A tryptophan on a helix of the target, a bacterial VOC domain-containing protein, marks a site it shares with strand histidines, methionines and several acidic residues. The binder is a 79-residue helical minibinder. All structures and outcomes here are computed predictions, and none has been measured.

Target sequence: MEKKVVNWMEVNSPNAAEAFAFYSAVFGWTKSEVDMGEMGMYTMLHEAGKEEPFAGIMEMKGPDWEGIPPHWMTYFHTDDINSSCDKIKAAGGNIHHGPFEIPGTGMIAVCSDAHGAHFSLHQPTPQ

Starting binder: MMTAEEMIEELKAGIEELREAAKDADPFWRYVFALAILMFKALIKMVEREGEVNEEILRLFEQYEKNLEEVLENYRKSQ

Co-folded model of the target and the binder:
């Protein structure tokens, strides 16, 4: 089994239905909707004909999301999120938020490199 | 110890701290604060659905409160 470098990608968009329509028109992606419980509904993106999703759409709805330009967030894999955070800080990057747990998903940290390029870390729940 | 109602009030207070910080924040920090708010809201919903504080809820609460202190400190240092 090959270890992933990128566990997930997520577009943060003000309108999930319109974002899906765009990417579907351009790339032929399809979607599925997943009930994330207390986190609400989430849109998963698939290559046409594939059951395994490769990305998601986070809808930035409501006043708490104001002033955030639409963007893609990349989630890089880590086996040890605390060690990775230490390395990021030692290399001149920053940990803005986390590590924190999302039940069922694993541990997440929101980070930047030394030049302010943003990315996230994902340590999957062992199972 | 802490009741579900007391925990919800603490989480709501944390959301208000995050909202206050977001008012003058640049777009990326607004995103960071919006994510933190989302997590606090999700935990509130979990506590409301459960109706009492169990071990998982308590563990998440303690982690999220520590993260709140850290995210606000990281923001202040970046300014």
């Amino acid at each position: 089994m090959e270890k992933k470098v990128v566990n997930w990608m997520e577009v943060n968009s003000p309108n999930a239905a319109e974002a899906f329509a765009f990417y579907s028109a351009v790339f032929g992606w399809t979607k599925s909707e997943v009930d994330m419980g207390e986190m609400g509904m989430y849109t998963m993106l698939h290559e046409a004909g594939k059951e395994e999703p490769f990305a998601g759409i986070m809808e930035m709805k409501g006043p708490d999301w104001e002033g955030i330009p639409p963007h893609w967030m990349t989630y890089f894999h880590t086996d040890d999120i605390n060690s990775s955070c230490d390395k990021i800080k030692a290399a001149g990057g920053n940990i803005h938020h986390g590590p924190f747990e999302i039940p069922g998903t694993g541990m997440i940290a929101v980070c930047s490199d030394a030049h302010g390029a943003h990315f996230s870390l994902h340590q999957p729940t062992p199972q | 110890m802490m009741t579900a109602e007391e925990m919800i009030e603490e989480l709501k207070a944390g959301i208000e701290e995050l909202r206050e910080a977001a008012k003058d924040a640049d777009p990326f920090w607004r995103y960071v604060f919006a994510l933190a708010i989302l997590m606090f809201k999700a935990l509130i919903k979990m506590v409301e659905r459960e109706g009492e504080v169990n071990e998982e809820i308590l563990r998440l609460f303690e982690q999220y409160e520590k993260n709140l202190e850290e995210v606000l400190e990281n923001y202040r240092k970046s300014q």

The binder's helix 2 lies across target Trp65, His96 and Met39, helix 3 follows target residues Ile95 to Pro103, and helix 1 contributes a salt bridge to target Asp64. Changes always refer to the binder. Each mutant is built on and compared with the parent, the best design so far, and its changes are kept only where stated.

In P27F+W29Y+M39Y+Y64G, the original residues touch, respectively, target Pro69; His96; Met39, Phe100 and Ile102; and the Glu101 backbone. The combination weakens predicted binding. Binder Phe27 and Tyr29 keep their partners, the latter adding a hydrogen bond, but Tyr39 loses its hydrophobic packing and Gly64 the hydrogen bond. Either loss could be responsible.

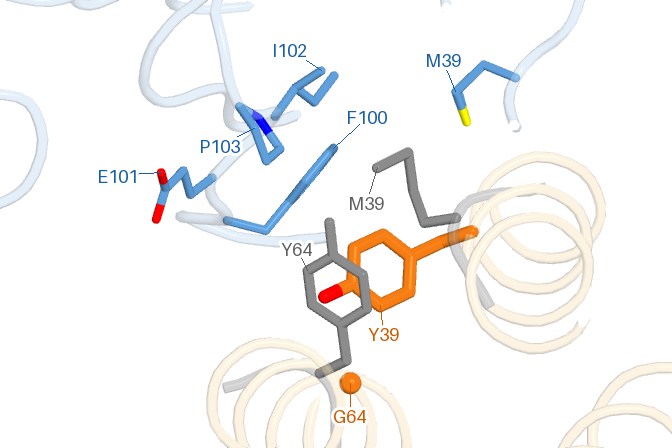
M39Y and Y64G near target Met39, Phe100, Glu101 and Ile102, with old side chains gray, new ones orange and target residues blue. Dashes in these pictures mark polar contacts in a single prediction; a bond that most other predictions lack is treated as absent in the text.

R30K+V71L replaces an arginine that hydrogen-bonds to the target's Glu66 backbone and a valine against target His97. With these changes, the binder is predicted to grip better, and it becomes the parent. Lysine loses that bond but still lies along target Gly67 and Ile68. Leucine may cover His97 more fully, although the contacts do not explain the gain.

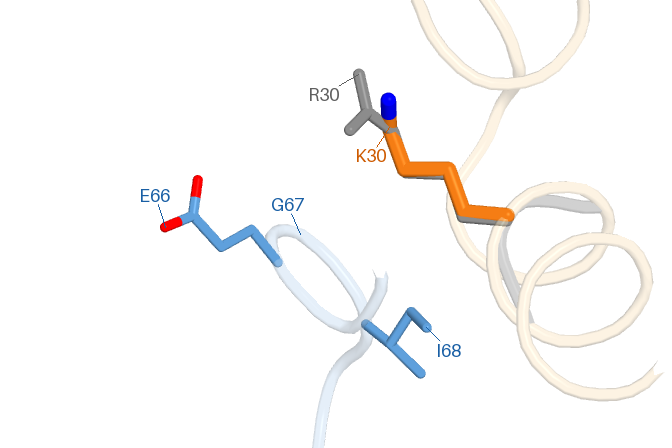
R30K beside target Glu66, Gly67 and Ile68.

L38K+Q63N alters a leucine among target Met39, Met58 and Trp65, and a glutamine meeting target Phe100 and Glu101. With this pair included, predicted binding tracks the parent closely. Lysine keeps the packing, probably through its aliphatic stem, and hydrogen-bonds to the target's Met39 backbone. Asparagine trades Phe100 for a bond to the target's Pro99 backbone.

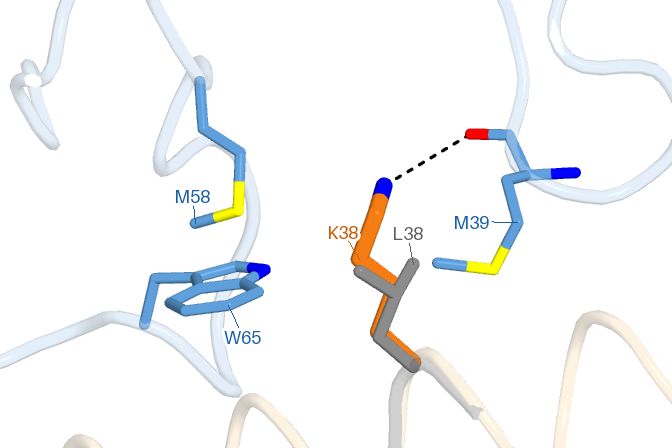
L38K among target Met39, Met58 and Trp65.

L35V+R49H changes helix 2 residues that touch target Phe100 and form a salt bridge with target Glu38. Set against the parent, this mutant is indistinguishable in modelled binding. Valine scarcely reaches Phe100 and histidine has no stable partner, suggesting that neither original contact is essential.

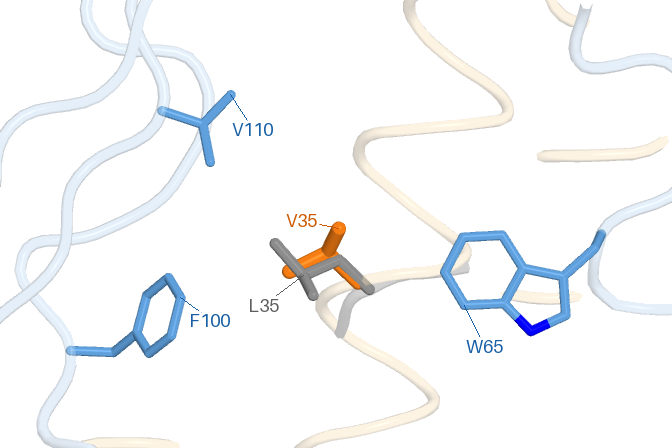
L35V near target Trp65, Phe100 and Val110.

In F28M+L35F, the original phenylalanine rests on target His96, Val110 and His118, and the leucine on target Phe100. The pair has essentially no effect on predicted binding. Binder Met28 retains only His118, while Phe35 adds target Ile102 and Val110, so lost and gained packing may cancel.

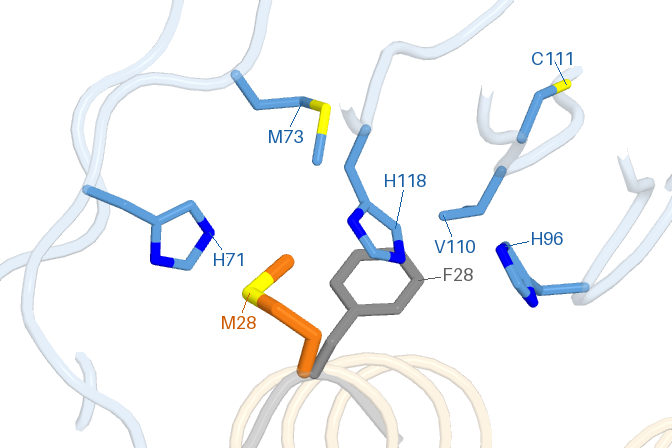
F28M near target His96, Val110 and His118.

Y31I+K41A replaces a tyrosine nestled among target Trp65, Ile68, His71 and Met73, and a lysine paired with target Asp64. This binder is predicted to grip far worse. The shorter isoleucine misses Trp65 and Met73, and alanine cannot form the salt bridge; both probably contribute.

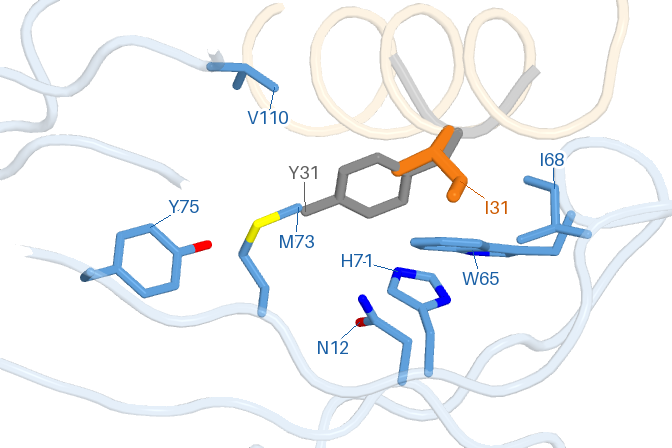
Y31I among target Trp65, Ile68, His71 and Met73.

A34I+N67L alters an alanine against target Trp65 and an asparagine that touches target His97 and bonds to the Pro99 backbone. With both included, the binder is expected to fall far short of the parent. Isoleucine adds target Asp64 but may crowd the tryptophan. Leucine meets target Gly98 and Phe100, yet its side chain cannot hydrogen-bond.

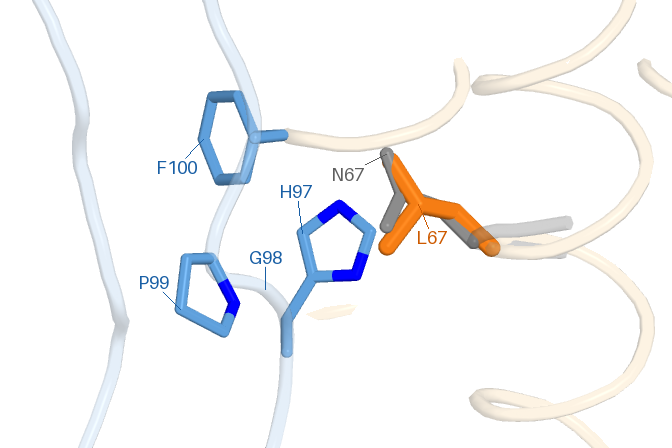
N67L beside target His97, Gly98, Pro99 and Phe100.

F28Y+Y31I+A36S+E56L changes the rings facing target Val110 and Trp65, an alanine on target His97, and a glutamate grazing target Pro103. Its computed binding is far inferior to the parent's. Binder Tyr28 keeps only target His118, and Ile31 again misses target Trp65 and Met73. Contacts at the other two positions change little, pointing to lost aromatic packing.

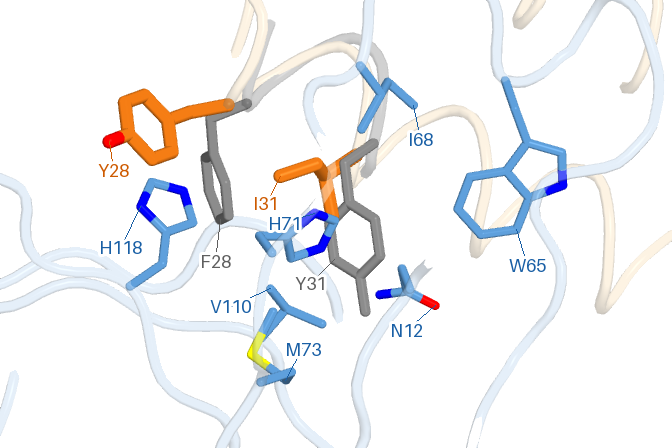
Y31I and F28Y near target Trp65, Met73, Val110 and His118.

In F28R+A34G+L38M+L71E, the outgoing residues' partners include target Val110, Trp65, Met58 and His97, respectively. The set weakens predicted binding. Methionine preserves its contacts and glutamate hydrogen-bonds to His97, but arginine holds only target His118 and glycine hardly reaches Trp65. Reduced hydrophobic burial is a plausible cause.

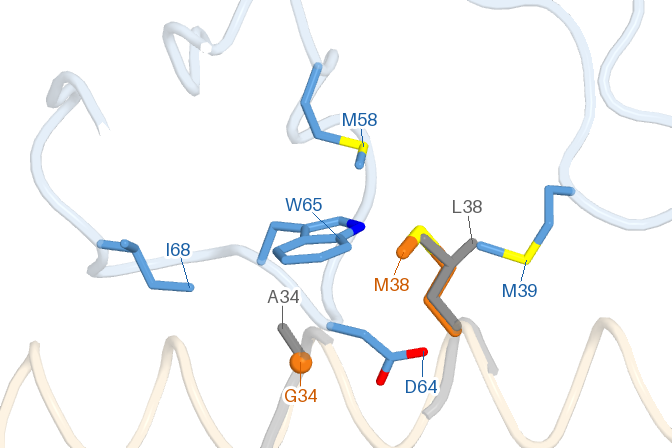
L38M and A34G near target Met39, Met58 and Trp65.

L35W+K41L replaces the leucine on target Phe100 and the lysine bridging to target Asp64. With these changes, the modelled grip is far worse. No reliable bound arrangement emerges, so crowding by the new tryptophan and loss of the charge pair remain conjectures.

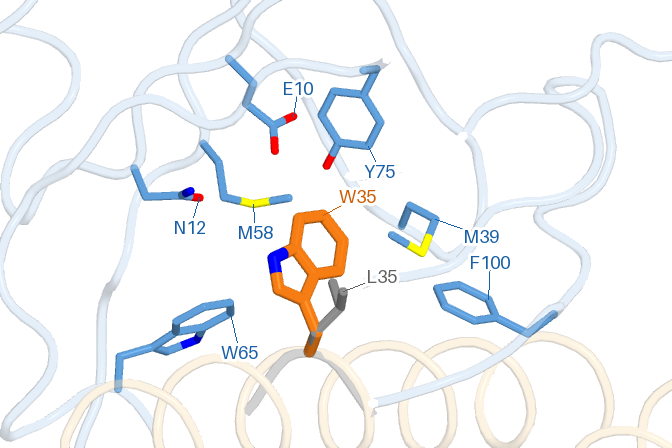
L35W, overlaid on the parent's pose, near target Trp65, Tyr75 and Phe100.

K30G+L60K+Q63N+L71E alters residues touching, in turn, target Gly67 and Ile68; Glu101 and Pro103; Phe100 and Glu101; and His97. Carrying these, the binder is predicted to underperform the parent. Its Gly30 and Lys60 only graze the target, Asn63 bonds to target Pro99 instead of Glu101, and Glu71 bonds to His97. The new bonds apparently cannot offset the thinner packing.

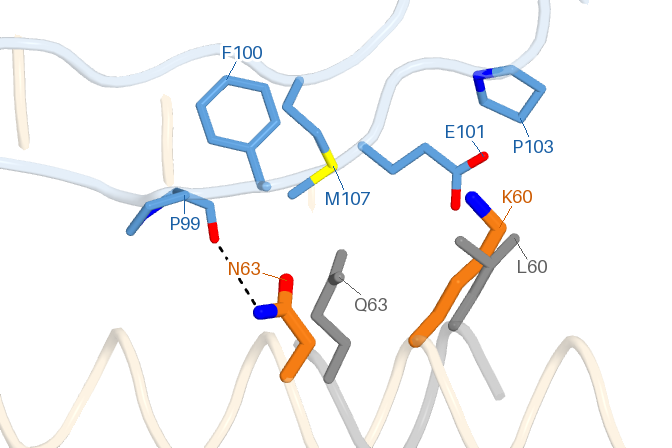
Q63N and L60K near target Pro99, Phe100, Glu101 and Pro103.

In K30Y+M39L+A42E+L71I, the old residues meet the target's Gly67 loop, its Met39, Phe100 and Ile102 cluster, its Glu38 and Met39, and its His97. Modelled binding proves far inferior to the parent's. Tyrosine gains backbone bonds to target Pro63 and Glu66, and isoleucine keeps His97. However, leucine retains only Phe100, and glutamate sits near like-charged Glu38, either of which may be costly.

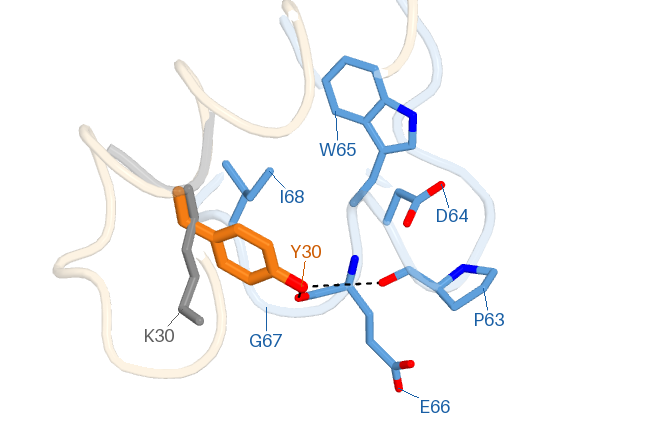
K30Y beside target Pro63, Glu66, Gly67 and Ile68.

R19L+F28P+K30R+Y31R changes the helix 1 partner of target Asp64 and three helix 2 residues covering target His118, Ile68, Trp65 and their neighbors. It greatly weakens predicted binding. The binder cannot be placed with confidence; removing two aromatic rings and a salt bridge together is a likely reason.

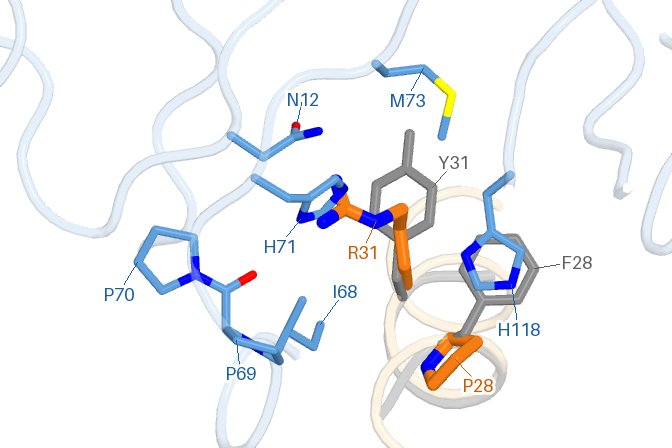
Y31R and F28P, overlaid on the parent's pose, near target Ile68, His71, Met73 and His118.

L60V+L71E replaces two helix 3 leucines, one on target Glu101 and Pro103, the other on target His97. This binder is expected to grip worse. Valine loses steady contact, and binder Tyr64 loses its backbone bond to Glu101. Glutamate again bonds to His97, but may suit that surface less well than leucine.

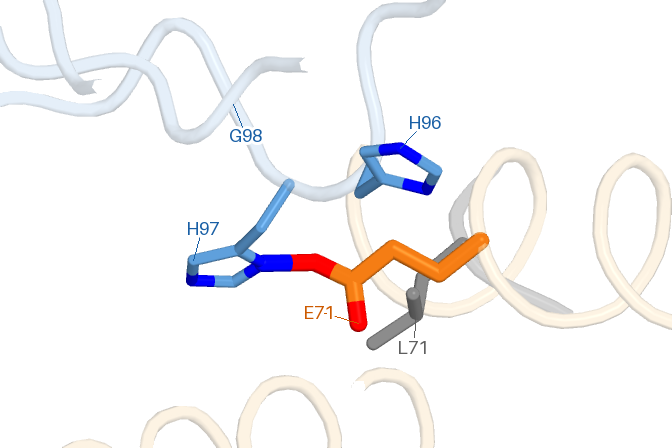
L71E beside target His96, His97 and Gly98.

M46K+Q63N+N67T+L68G alters a methionine on target Glu38, two amides bonded to the target backbone at Glu101 and Pro99, and a leucine without a steady target partner. With these included, the binder is predicted to outbind the parent, and so replaces it. Binder Asn63 bonds to both Pro99 and Glu101 while touching target Phe100, which binder Tyr64 now also meets. Threonine rests on target Gly98, glycine grazes target His97, and lysine may complement Glu38's charge. Earlier Q63N mutants did not improve, so the gain may depend on the combination.

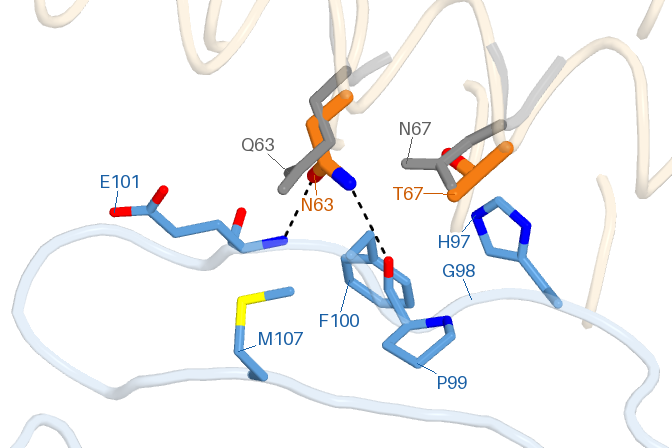
Q63N and N67T along target Gly98, Pro99, Phe100 and Glu101.

In K30M+L35M+R49G+L71F, the original residues engage target Gly67 and Ile68, Phe100, Glu38 and His97. Against the new parent, computed binding is far inferior. The binder shifts, its Met30 landing on target Met39 and Met58 while the other three positions disengage. No single change can be blamed.

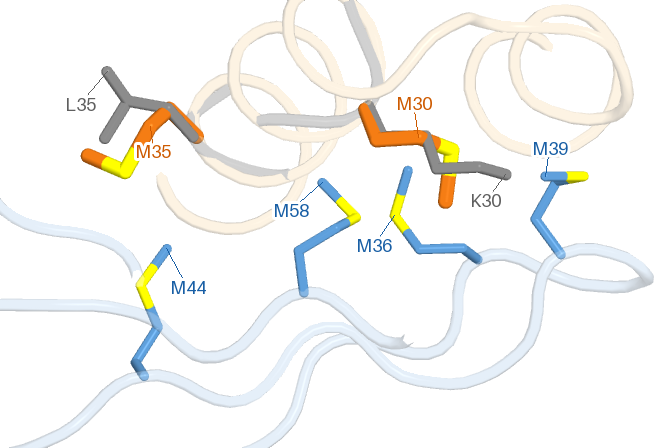
K30M and L35M, with the parent overlaid on the new pose, near target Met36, Met39, Met44 and Met58.

The best design is therefore R30K+M46K+Q63N+N67T+L68G+V71L, which has a confidently modelled interface and is predicted to bind far better than the start.

Final binder: MMTAEEMIEELKAGIEELREAAKDADPFWKYVFALAILMFKALIKKVEREGEVNEEILRLFENYEKTGEELLENYRKSQ

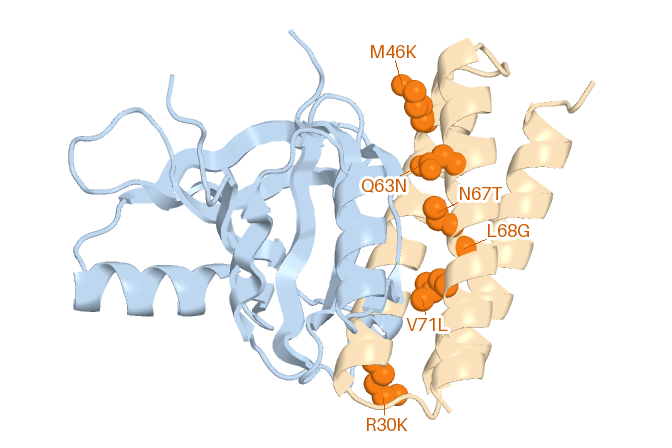
The final complex, with the target pale blue, the binder pale orange and side chains that differ from the start as orange spheres.

The predictions favor a hydrophobic helix 2 face: binder Phe28 on target His96, Val110 and His118, binder Tyr31 and a small Ala34 against target Trp65, and a flexible binder Met39 reaching target Phe100 and Ile102. Around it, they favor positive side chains at binder positions 19 and 41 for target Asp64, and perhaps at 46 for target Glu38. On helix 3, they prefer leucines at 60 and 71, with Asn63, Tyr64 and Asn74 bonding to the target backbone. Binder positions 35, 38 and 49 tolerate some variation. Since every mutant combines changes, the cautions are inferences: avoid losing the ring at 31 or the charge at 41, adding bulk at 34 or tryptophan at 35, and placing glutamate at 42 or 71.